Changing a nanobody against a cupin domain protein

The target is a cupin domain-containing protein from Eubacteriales: MSYFARMNPAVYTEPHGSVNYPIFTAENAPVSGVSASAAVYLNDEYPVPGVHEDNEGFYVYAGKGMAKVGDEETAISEGCCFYAPAGVKHQIKKDKDCGELKIFLFHF

The starting binder is a nanobody, numbered sequentially rather than by an antibody scheme: EVQLVESGGGLVQAGESLRLSCAASGSPISKYTPGWYRQPPGKQREGVAAIFYGDYTSYAESVKGRFAISKANAKNTVYLQMNSLRPEDTAVYYCKVSRGGAAYWGQGTQVTVSS

Predicted complex (target, then binder):
């Protein structure tokens, strides 16, 4: 086990079209119940909402888009940080004039 | 921890149907967000279908209307019904369940669709 990890080259896409680059998973995380990944959003329309039993944090490190969390919706761009608490629906899309929206995701 | 075993793959002709099963053990699937992913030959693994918390389903555009994901909590099993199969559906199909960002994958089952 190591306290440090890099993006896993074994990337995959989600059904809504985002590309997921795992960093910390159940296999290598030094703390149980947490994870981290980089995600590249390529969808310019909202997908079916995500929702899960843990909390998820988001940090936009490149690009522009929109996020809807619960009943709140706002533009997001580099430097924006937000949370989807457990049980709260969330959706993310890139702006149409933006090639990619890059977000660091973490669950806790 | 949860272990996943996929079954139901095989060789079929275009237009036929298959039903994939993903048997879970070690933990109830009701605690997880299940999904099906596939890896076509020489391509990146891609998401096919998922059931989110609250039973919302999501499908890749290429399979909408042809594939259906479901689960039976009592059997601790996730299913993928694949109808009107096409040669481009040829791939290794993987079951995934996730919770807290942690993802658990099965070893995959091959689906080959001949023309």
């Amino acid at each position: 086990m190591s306290y440090f990890a890099r993006m896993n080259p074994a990337v995959y896409t989600e059904p809504h079209g985002s590309v997921n680059y795992p960093i910390f998973t159940a296999e290598n995380a030094p703390v149980s119940g947490v994870s981290a990944s980089a995600a590249v959003y390529l969808n310019d329309e909202y997908p079916v909402p995500g929702v899960h039993e843990d909390n998820e944090g988001f940090y936009v490190y490149a690009g522009k888009g929109m996020a809807k969390v619960g009943d709140e919706e706002t533009a997001i761009s580099e430097g924006c940080c937000f949370y989807a608490p457990a049980g709260v629906k969330h959706q993310i899309k890139k702006d149409k004039d933006c090639g990619e929206l890059k977000i660091f995701l973490f669950h806790f | 921890e949860v272990q996943l075993v996929e079954s139901g793959g095989g060789l079929v002709q275009a237009g036929e149907s298959l039903r994939l099963s993903c048997a879970a053990s070690g933990s109830p699937i009701s605690k997880y967000t299940p999904g099906w992913y596939r890896q076509p030959p020489g391509k990146q693994r891609e998401g096919v279908a998922a059931i989110f918390y609250g039973d919302y389903t999501s499908y890749a555009e290429s399979v909408k209307g042809r594939f259906a994901i479901s689960k039976a909590n009592a059997k601790n099993t996730v299913y993928l019904q694949m109808n009107s199969l096409r040669p481009e559906d040829t791939a290794v199909y993987y079951c995934k369940v996730s919770r807290g960002g942690a993802a658990y994958w099965g070893q995959g089952t091959q689906v080959t669709v001949s023309s």

Nothing here is measured in a lab: every structure and every outcome is a computed prediction.

1. Q: Is predicted binding lower or higher after S58->D in the binder's CDR2? A: Lower, so the starting design remains the parent sequence. S58 grazes the target's P15, H16 and V48. With aspartate there, the complex cannot be modelled reliably, so contacts offer no explanation.

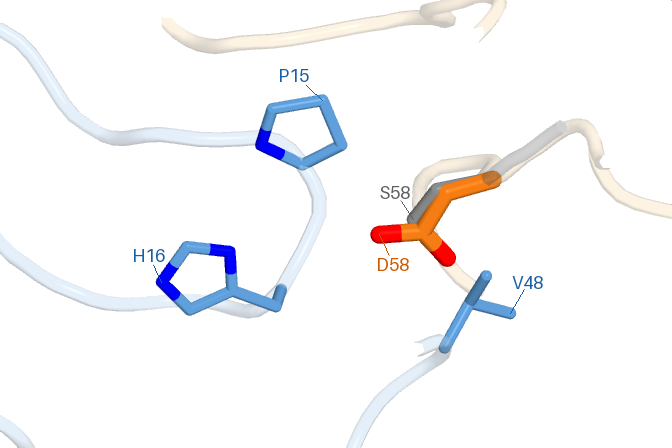
S58->D laid onto the earlier design's pose, with the old side chain gray, the new one orange and the target's P15, H16 and V48 blue. Here and below, any dashes link polar atoms that lie close in one sampled model; a bond that most other predictions lack is treated as absent in the text.

2. Q: Would you tell me whether the S30->Y/S58->L/Y59->D variant is predicted to bind more tightly or more loosely than the parent sequence? A: More loosely, and it is dropped. S30 in CDR1 has no stable contact, while S58 and Y59 in CDR2 brush the target's P15. The variant's placement is uncertain, and no single change can be blamed.

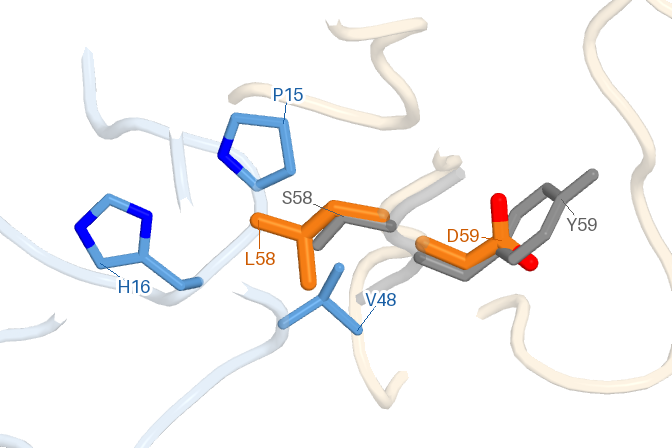
S58->L/Y59->D with the target's P15, H16 and V48.

3. Q: Is this a worse binder after Y56->F/G100->N? A: Yes, it is predicted to bind worse, so the parent sequence stays. Y56 in CDR2 hydrogen-bonds to the target's K89, and the backbone of G100 in CDR3 to its D54. Phenylalanine lacks tyrosine's hydroxyl and asparagine is less flexible than glycine. Either might matter, but there is no dependable model to check.

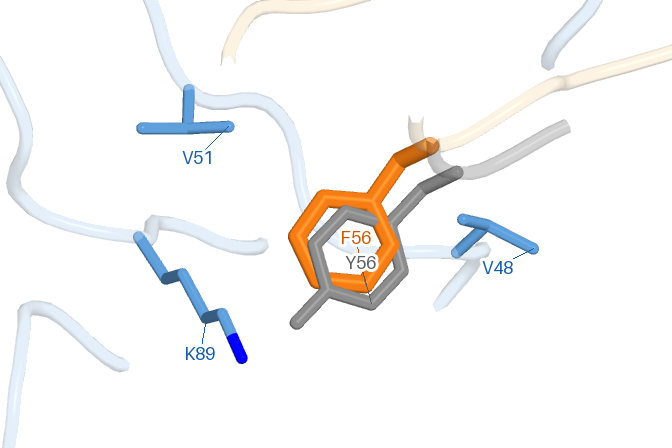
Y56->F with the target's V48, V51 and K89.

4. Q: Is predicted binding lower or higher after F52->N/G100->L/A103->Q? A: Much higher, and this becomes the parent sequence. In CDR2, F52 only skims the target's loop from V48 to V51, whereas N52 hydrogen-bonds to the backbone of P49. In CDR3, L100 trades glycine's backbone bond for packing against the target's E53 and D54, and Q103 just reaches its Y12. The binder's Y56 gains contact with P49, while its K96 loses a hydrogen bond to Y12. A closer fit along the target's loops may explain the gain, but the credit cannot be divided.

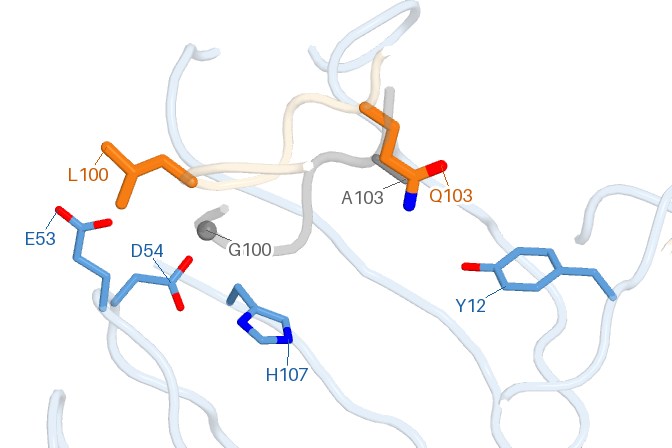
G100->L/A103->Q with the target's Y12, E53, D54 and H107.

5. Q: Does the S58->D/G101->S variant bind more tightly or more loosely in the prediction? A: More tightly, and both changes are kept. Where serine makes only glancing contact, D58 nestles against the target's P15, H16 and V48 and hydrogen-bonds to both the backbone and side chain of H16. S101 in CDR3 settles against the target's A26. The binder's Y56 and A60 gain contact with V51 and P15 respectively, and its K96 regains the bond to Y12. Since S58->D alone loses in trial 1, its value seems to depend on the changes around it.

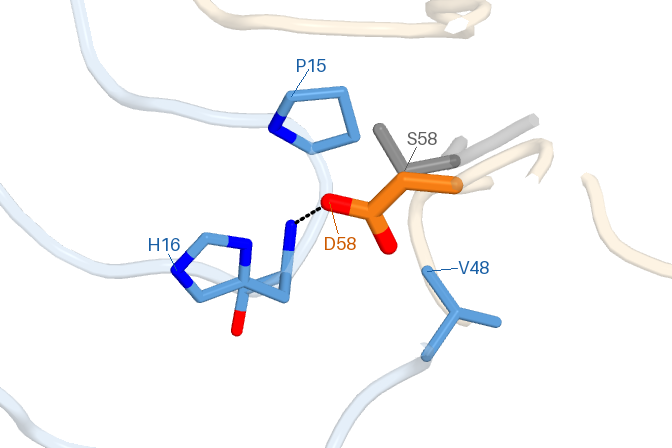
S58->D with the target's P15, H16 and V48.

6. Q: Is this a worse binder than the parent sequence after Q103->D? A: No, predicted binding is about the same, and Q103 stays. By now Q103 both lies against the target's Y12 and hydrogen-bonds to it. The shorter aspartate keeps only the bond, while the binder's S101 gains one to the target's S35. Either polar side chain appears to serve.

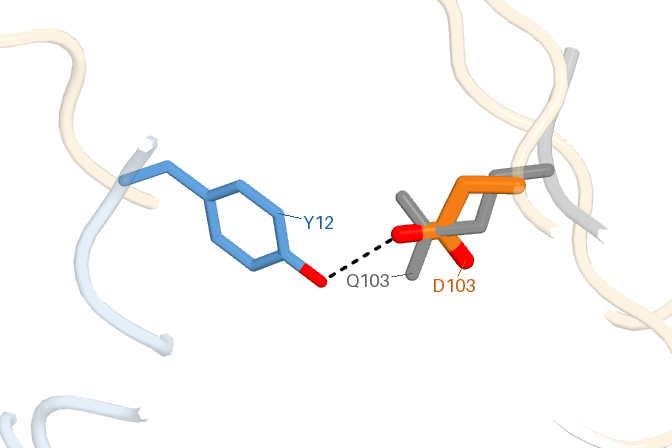
Q103->D with the target's Y12.

7. Q: Is predicted binding lower or higher after N52->Y? A: Much lower, so N52 stays. Its small amide bonds to the backbone of the target's P49, and a tyrosine ring probably cannot reproduce that geometry. This is an inference, since the variant finds no trustworthy placement.

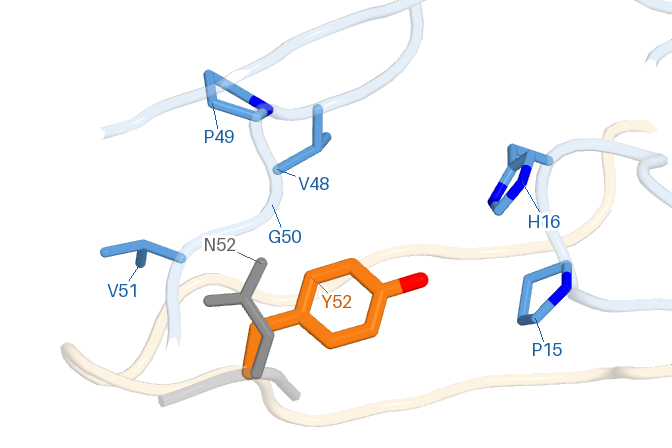
N52->Y with the target's P15, H16 and V48 to V51.

8. Q: Would you say the A50->E/Y59->H variant is predicted to bind more tightly or more loosely? A: Far more loosely, and it is discarded. Both CDR2 positions lightly touch the target's P15 in the parent sequence, and H59 still does. E50, however, brings a negative charge close to the target's E14, and the binder's Y56 loses contact with V51. Repulsion or crowding is plausible, though H59 may contribute.

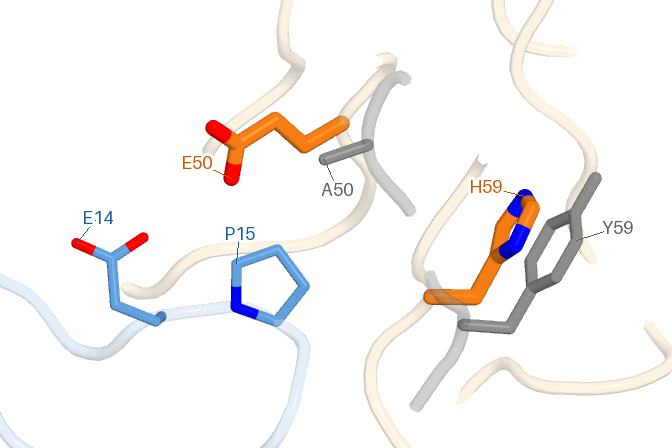
A50->E/Y59->H with the target's E14 and P15.

9. Q: Is this a worse binder after Y53->K/Y56->F/R99->V? A: Yes, far worse by prediction, and none is kept. K53 in CDR2 retains tyrosine's contacts with the target's V51, H52 and E53 and forms a salt bridge to E53, while V99 in CDR3 gives up arginine's bridge to that same residue. F56 loses the hydrogen bond to the target's K89 and contact with V51. Elsewhere the binder's K96 pairs with E14 and its A60 leaves P15. The new salt bridges apparently do not make up for the losses.

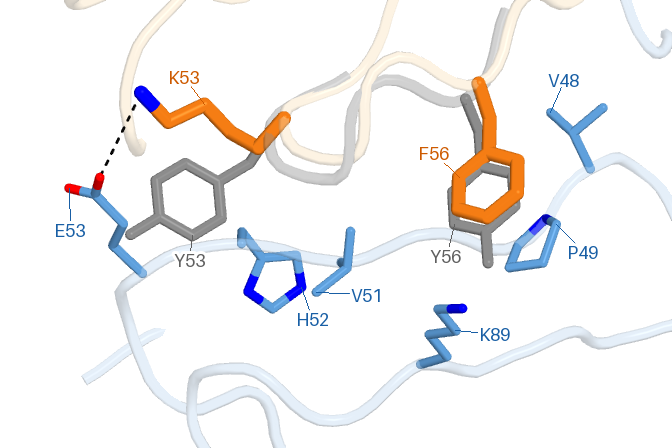
Y53->K/Y56->F with the target's V48, P49, V51, H52, E53 and K89.

10. Q: Is predicted binding lower or higher after N52->L? A: Much lower, and N52 again stays. Leucine is close to asparagine in size, but its side chain cannot hydrogen-bond to the target's P49 backbone and merely brushes V48 and P49. Together with the tyrosine result, this suggests the position needs a side chain that is both compact and polar.

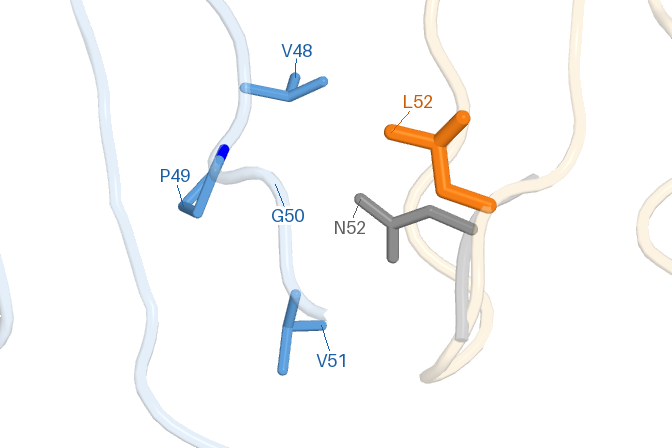
N52->L with the target's V48 to V51.

11. Q: Is the D58->Y variant expected to bind more tightly or more loosely than the parent sequence? A: More loosely, so D58 is retained. The ring rests against the target's H16 and V48 but gives up P15 and the hydrogen bonds to H16. The binder's Y56 and A60 lose V51 and P15, although its framework Q44 gains V11. In this setting, aspartate's short reach and bonding seem worth more than aromatic surface.

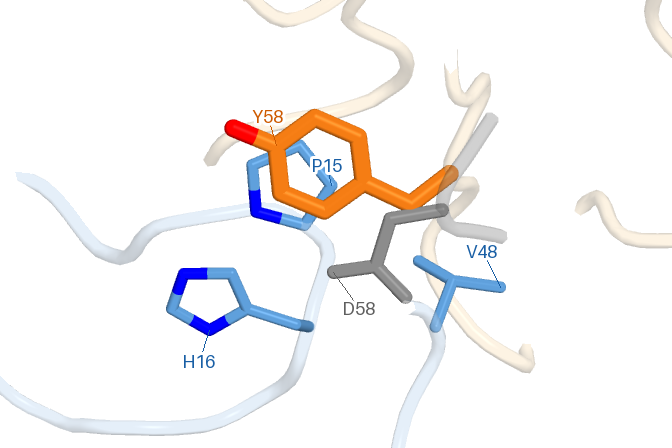
D58->Y with the target's P15, H16 and V48.

12. Q: Is this a worse binder after Y56->L/R99->F? A: Yes, it is predicted to bind worse, and the parent sequence stands. L56 keeps the target's V48 and P49 but loses V51 and K89. F99 lies against the target's E53 with no charge to pair with it. Each change swaps a polar interaction for a purely greasy side chain, and either could be the cost.

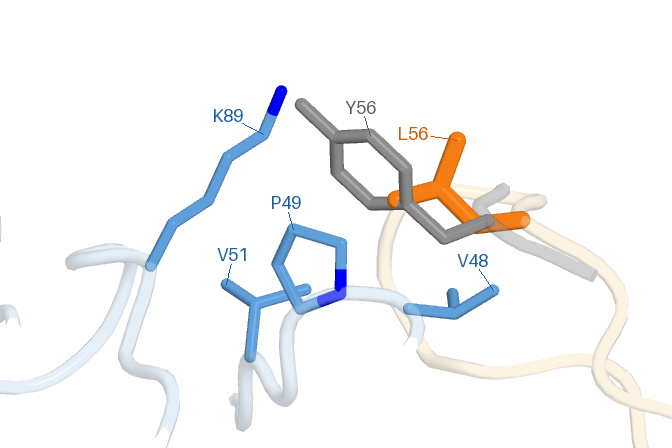
Y56->L with the target's V48, P49, V51 and K89.

13. Q: Is predicted binding lower or higher after Y53->E/L100->Y? A: Lower, so neither is carried forward. The binder's new E53 loses the target's V51 and bonds to the backbone of the target's own E53, putting like charges close together. Y100 keeps leucine's contacts and also hydrogen-bonds to that target glutamate, but the salt bridge from the binder's R99 disappears. The poorer charge match probably outweighs the added bonds.

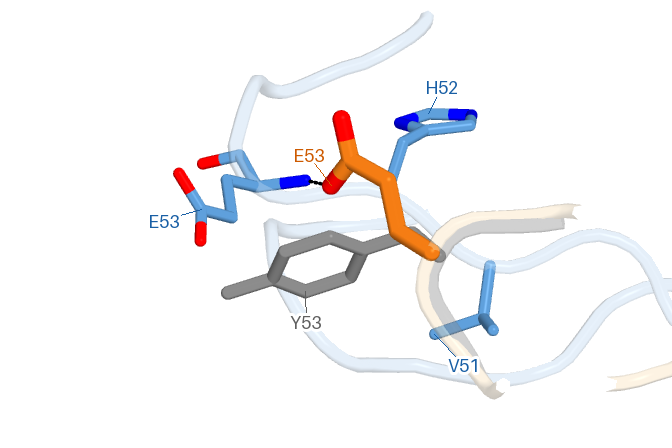
Y53->E with the target's V51, H52 and E53.

14. Q: Would you tell me whether the G54->Y/Y56->R/D58->F variant is predicted to bind more tightly or more loosely? A: Far more loosely, and it is set aside. These CDR2 changes add bulk at a glycine grazing the target's V51, put a positive charge where tyrosine bonds to its K89, and remove the carboxylate that holds its H16. Any could hurt, but the modelled complex is too uncertain to say which.

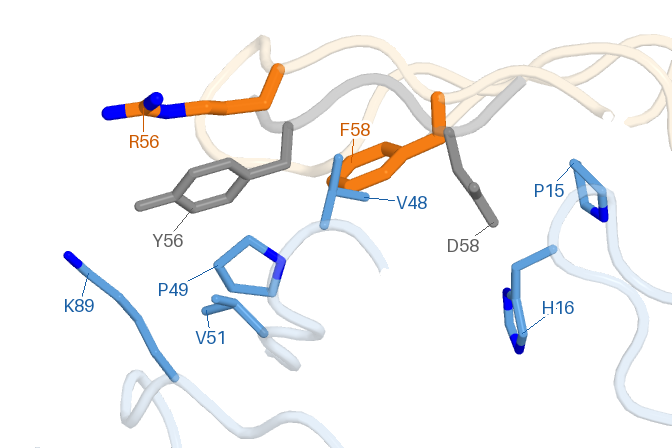
Y56->R/D58->F laid onto the earlier design's pose, with the target's P15, H16, V48, P49, V51 and K89.

15. Q: Is this a worse binder after T57->I? A: No, it is predicted to bind better, and it becomes the parent sequence. This CDR2 position has only marginal contact with the target's V48 before and after, and the binder's framework Y37 loses its hydrogen bond to the target's E14. The contacts do not explain the gain.

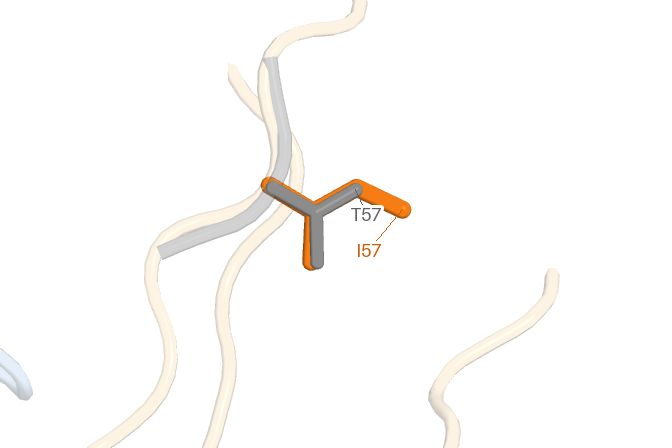
T57->I, with no target residue close enough to be drawn.

16. Q: Is predicted binding lower or higher after A50->L/I57->Y/D58->H? A: Much lower, and all are dropped. L50 presses on the target's P15, and Y57, like isoleucine, hardly meets V48. H58 keeps V48 but abandons P15 and H16, bonding to the target's P49 backbone instead. The binder's A60 loses P15, while its Y37 regains E14. Losing the hold on H16 is a likely cost, though not one isolated here.

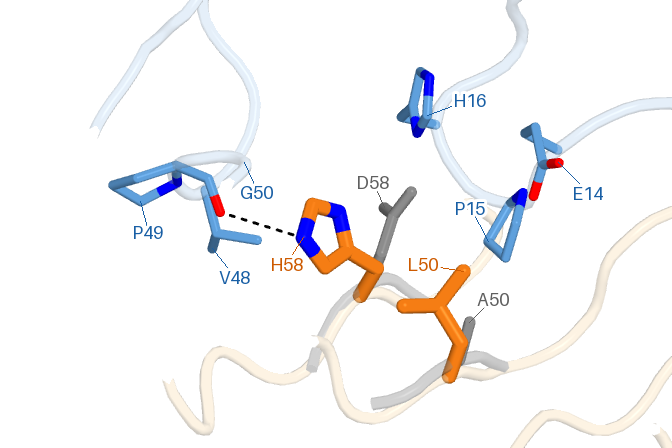
A50->L/D58->H with the target's E14 to H16 and V48 to G50.

17. Q: Does the S101->N variant bind more tightly or more loosely in the prediction? A: Neither; it binds about as well, and S101 stays. N101 keeps serine's contact with the target's A26, reaches V34, and hydrogen-bonds to the backbone of each. Extra bonds need not help, perhaps because they replace bonds to water.

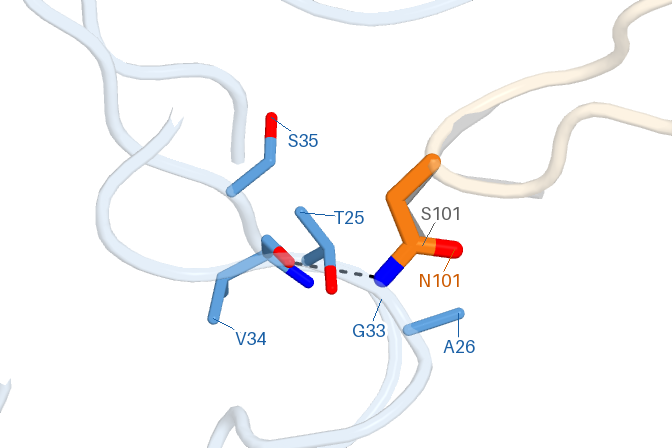
S101->N with the target's T25, A26, G33, V34 and S35.

18. Q: Is this a worse binder after A50->I? A: Yes, predicted binding is worse, so A50 remains. Isoleucine meets the target's P15 more fully and the binder's Y37 regains its bond to E14, but its Y56 loses V51. Glutamate and leucine here also appear in losing variants, which suggests that a larger side chain nudges CDR2 out of place.

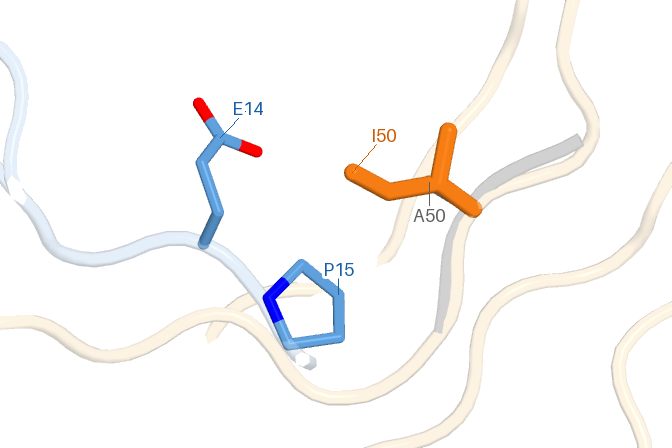
A50->I with the target's E14 and P15.

19. Q: Is predicted binding lower or higher after D58->S/R99->N? A: Much lower, and the parent sequence is unchanged. S58 loses the hydrogen bonds to the target's H16 and only skims P15 and V48, while N99 has no lasting contact to replace the salt bridge to its E53. The binder's A60 and S101 also slip away from P15 and A26. The interface seems to loosen in both CDR2 and CDR3.

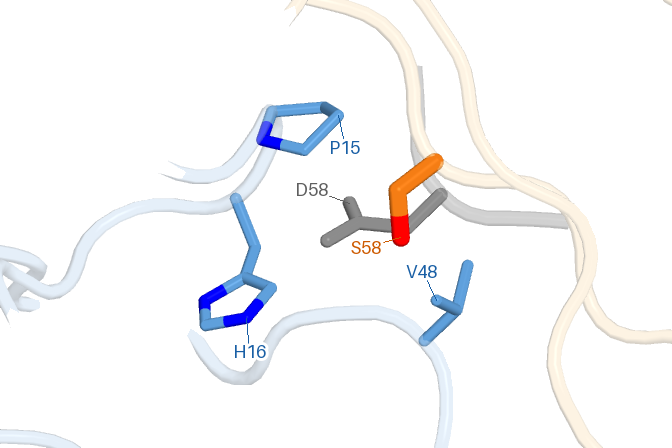
D58->S with the target's P15, H16 and V48.

The best design comes from trial 15 and carries F52->N/T57->I/S58->D/G100->L/G101->S/A103->Q. It has a confidently modelled interface and is predicted to bind far better than the start: EVQLVESGGGLVQAGESLRLSCAASGSPISKYTPGWYRQPPGKQREGVAAINYGDYIDYAESVKGRFAISKANAKNTVYLQMNSLRPEDTAVYYCKVSRLSAQYWGQGTQVTVSS

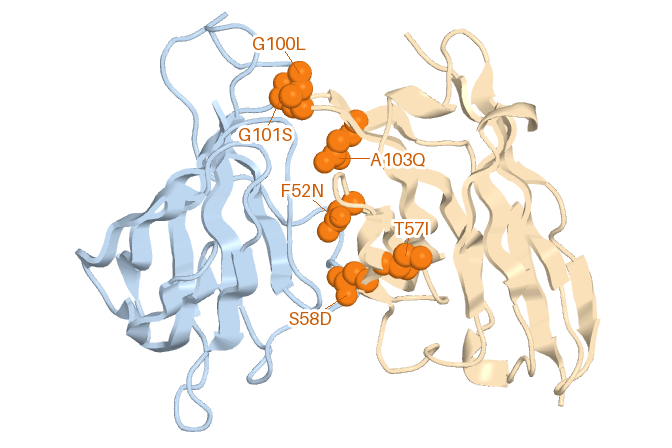
The whole final complex, with the target pale blue, the binder pale orange and the side chains that differ from the start as orange spheres.

What does this target want from a binder? The predictions favor short polar side chains in CDR2 that bond to its loops: N52 to the target's P49 backbone and, in the improved background, D58 to its H16. They also favor keeping Y53 against the target's V51 to E53, Y56 between its V48 and K89, and a positive R99 facing its E53, although these are only ever changed in combination. Isoleucine is preferred to threonine at binder position 57, for reasons the contacts do not show.

In the final model, L100 covers the target's E53 and D54, while the binder's Y37, R45, K96, Q103 and W105 gather around its Y12. The backbones of the binder's R45 and G47 pair with the target's T13, though these framework contacts go untested. Binder positions 101 and 103 each tolerate another polar side chain.

The predictions argue against enlarging the binder's A50, putting bulky or greasy residues at its positions 52 and 58, and bringing acidic side chains near the target's E14 or E53.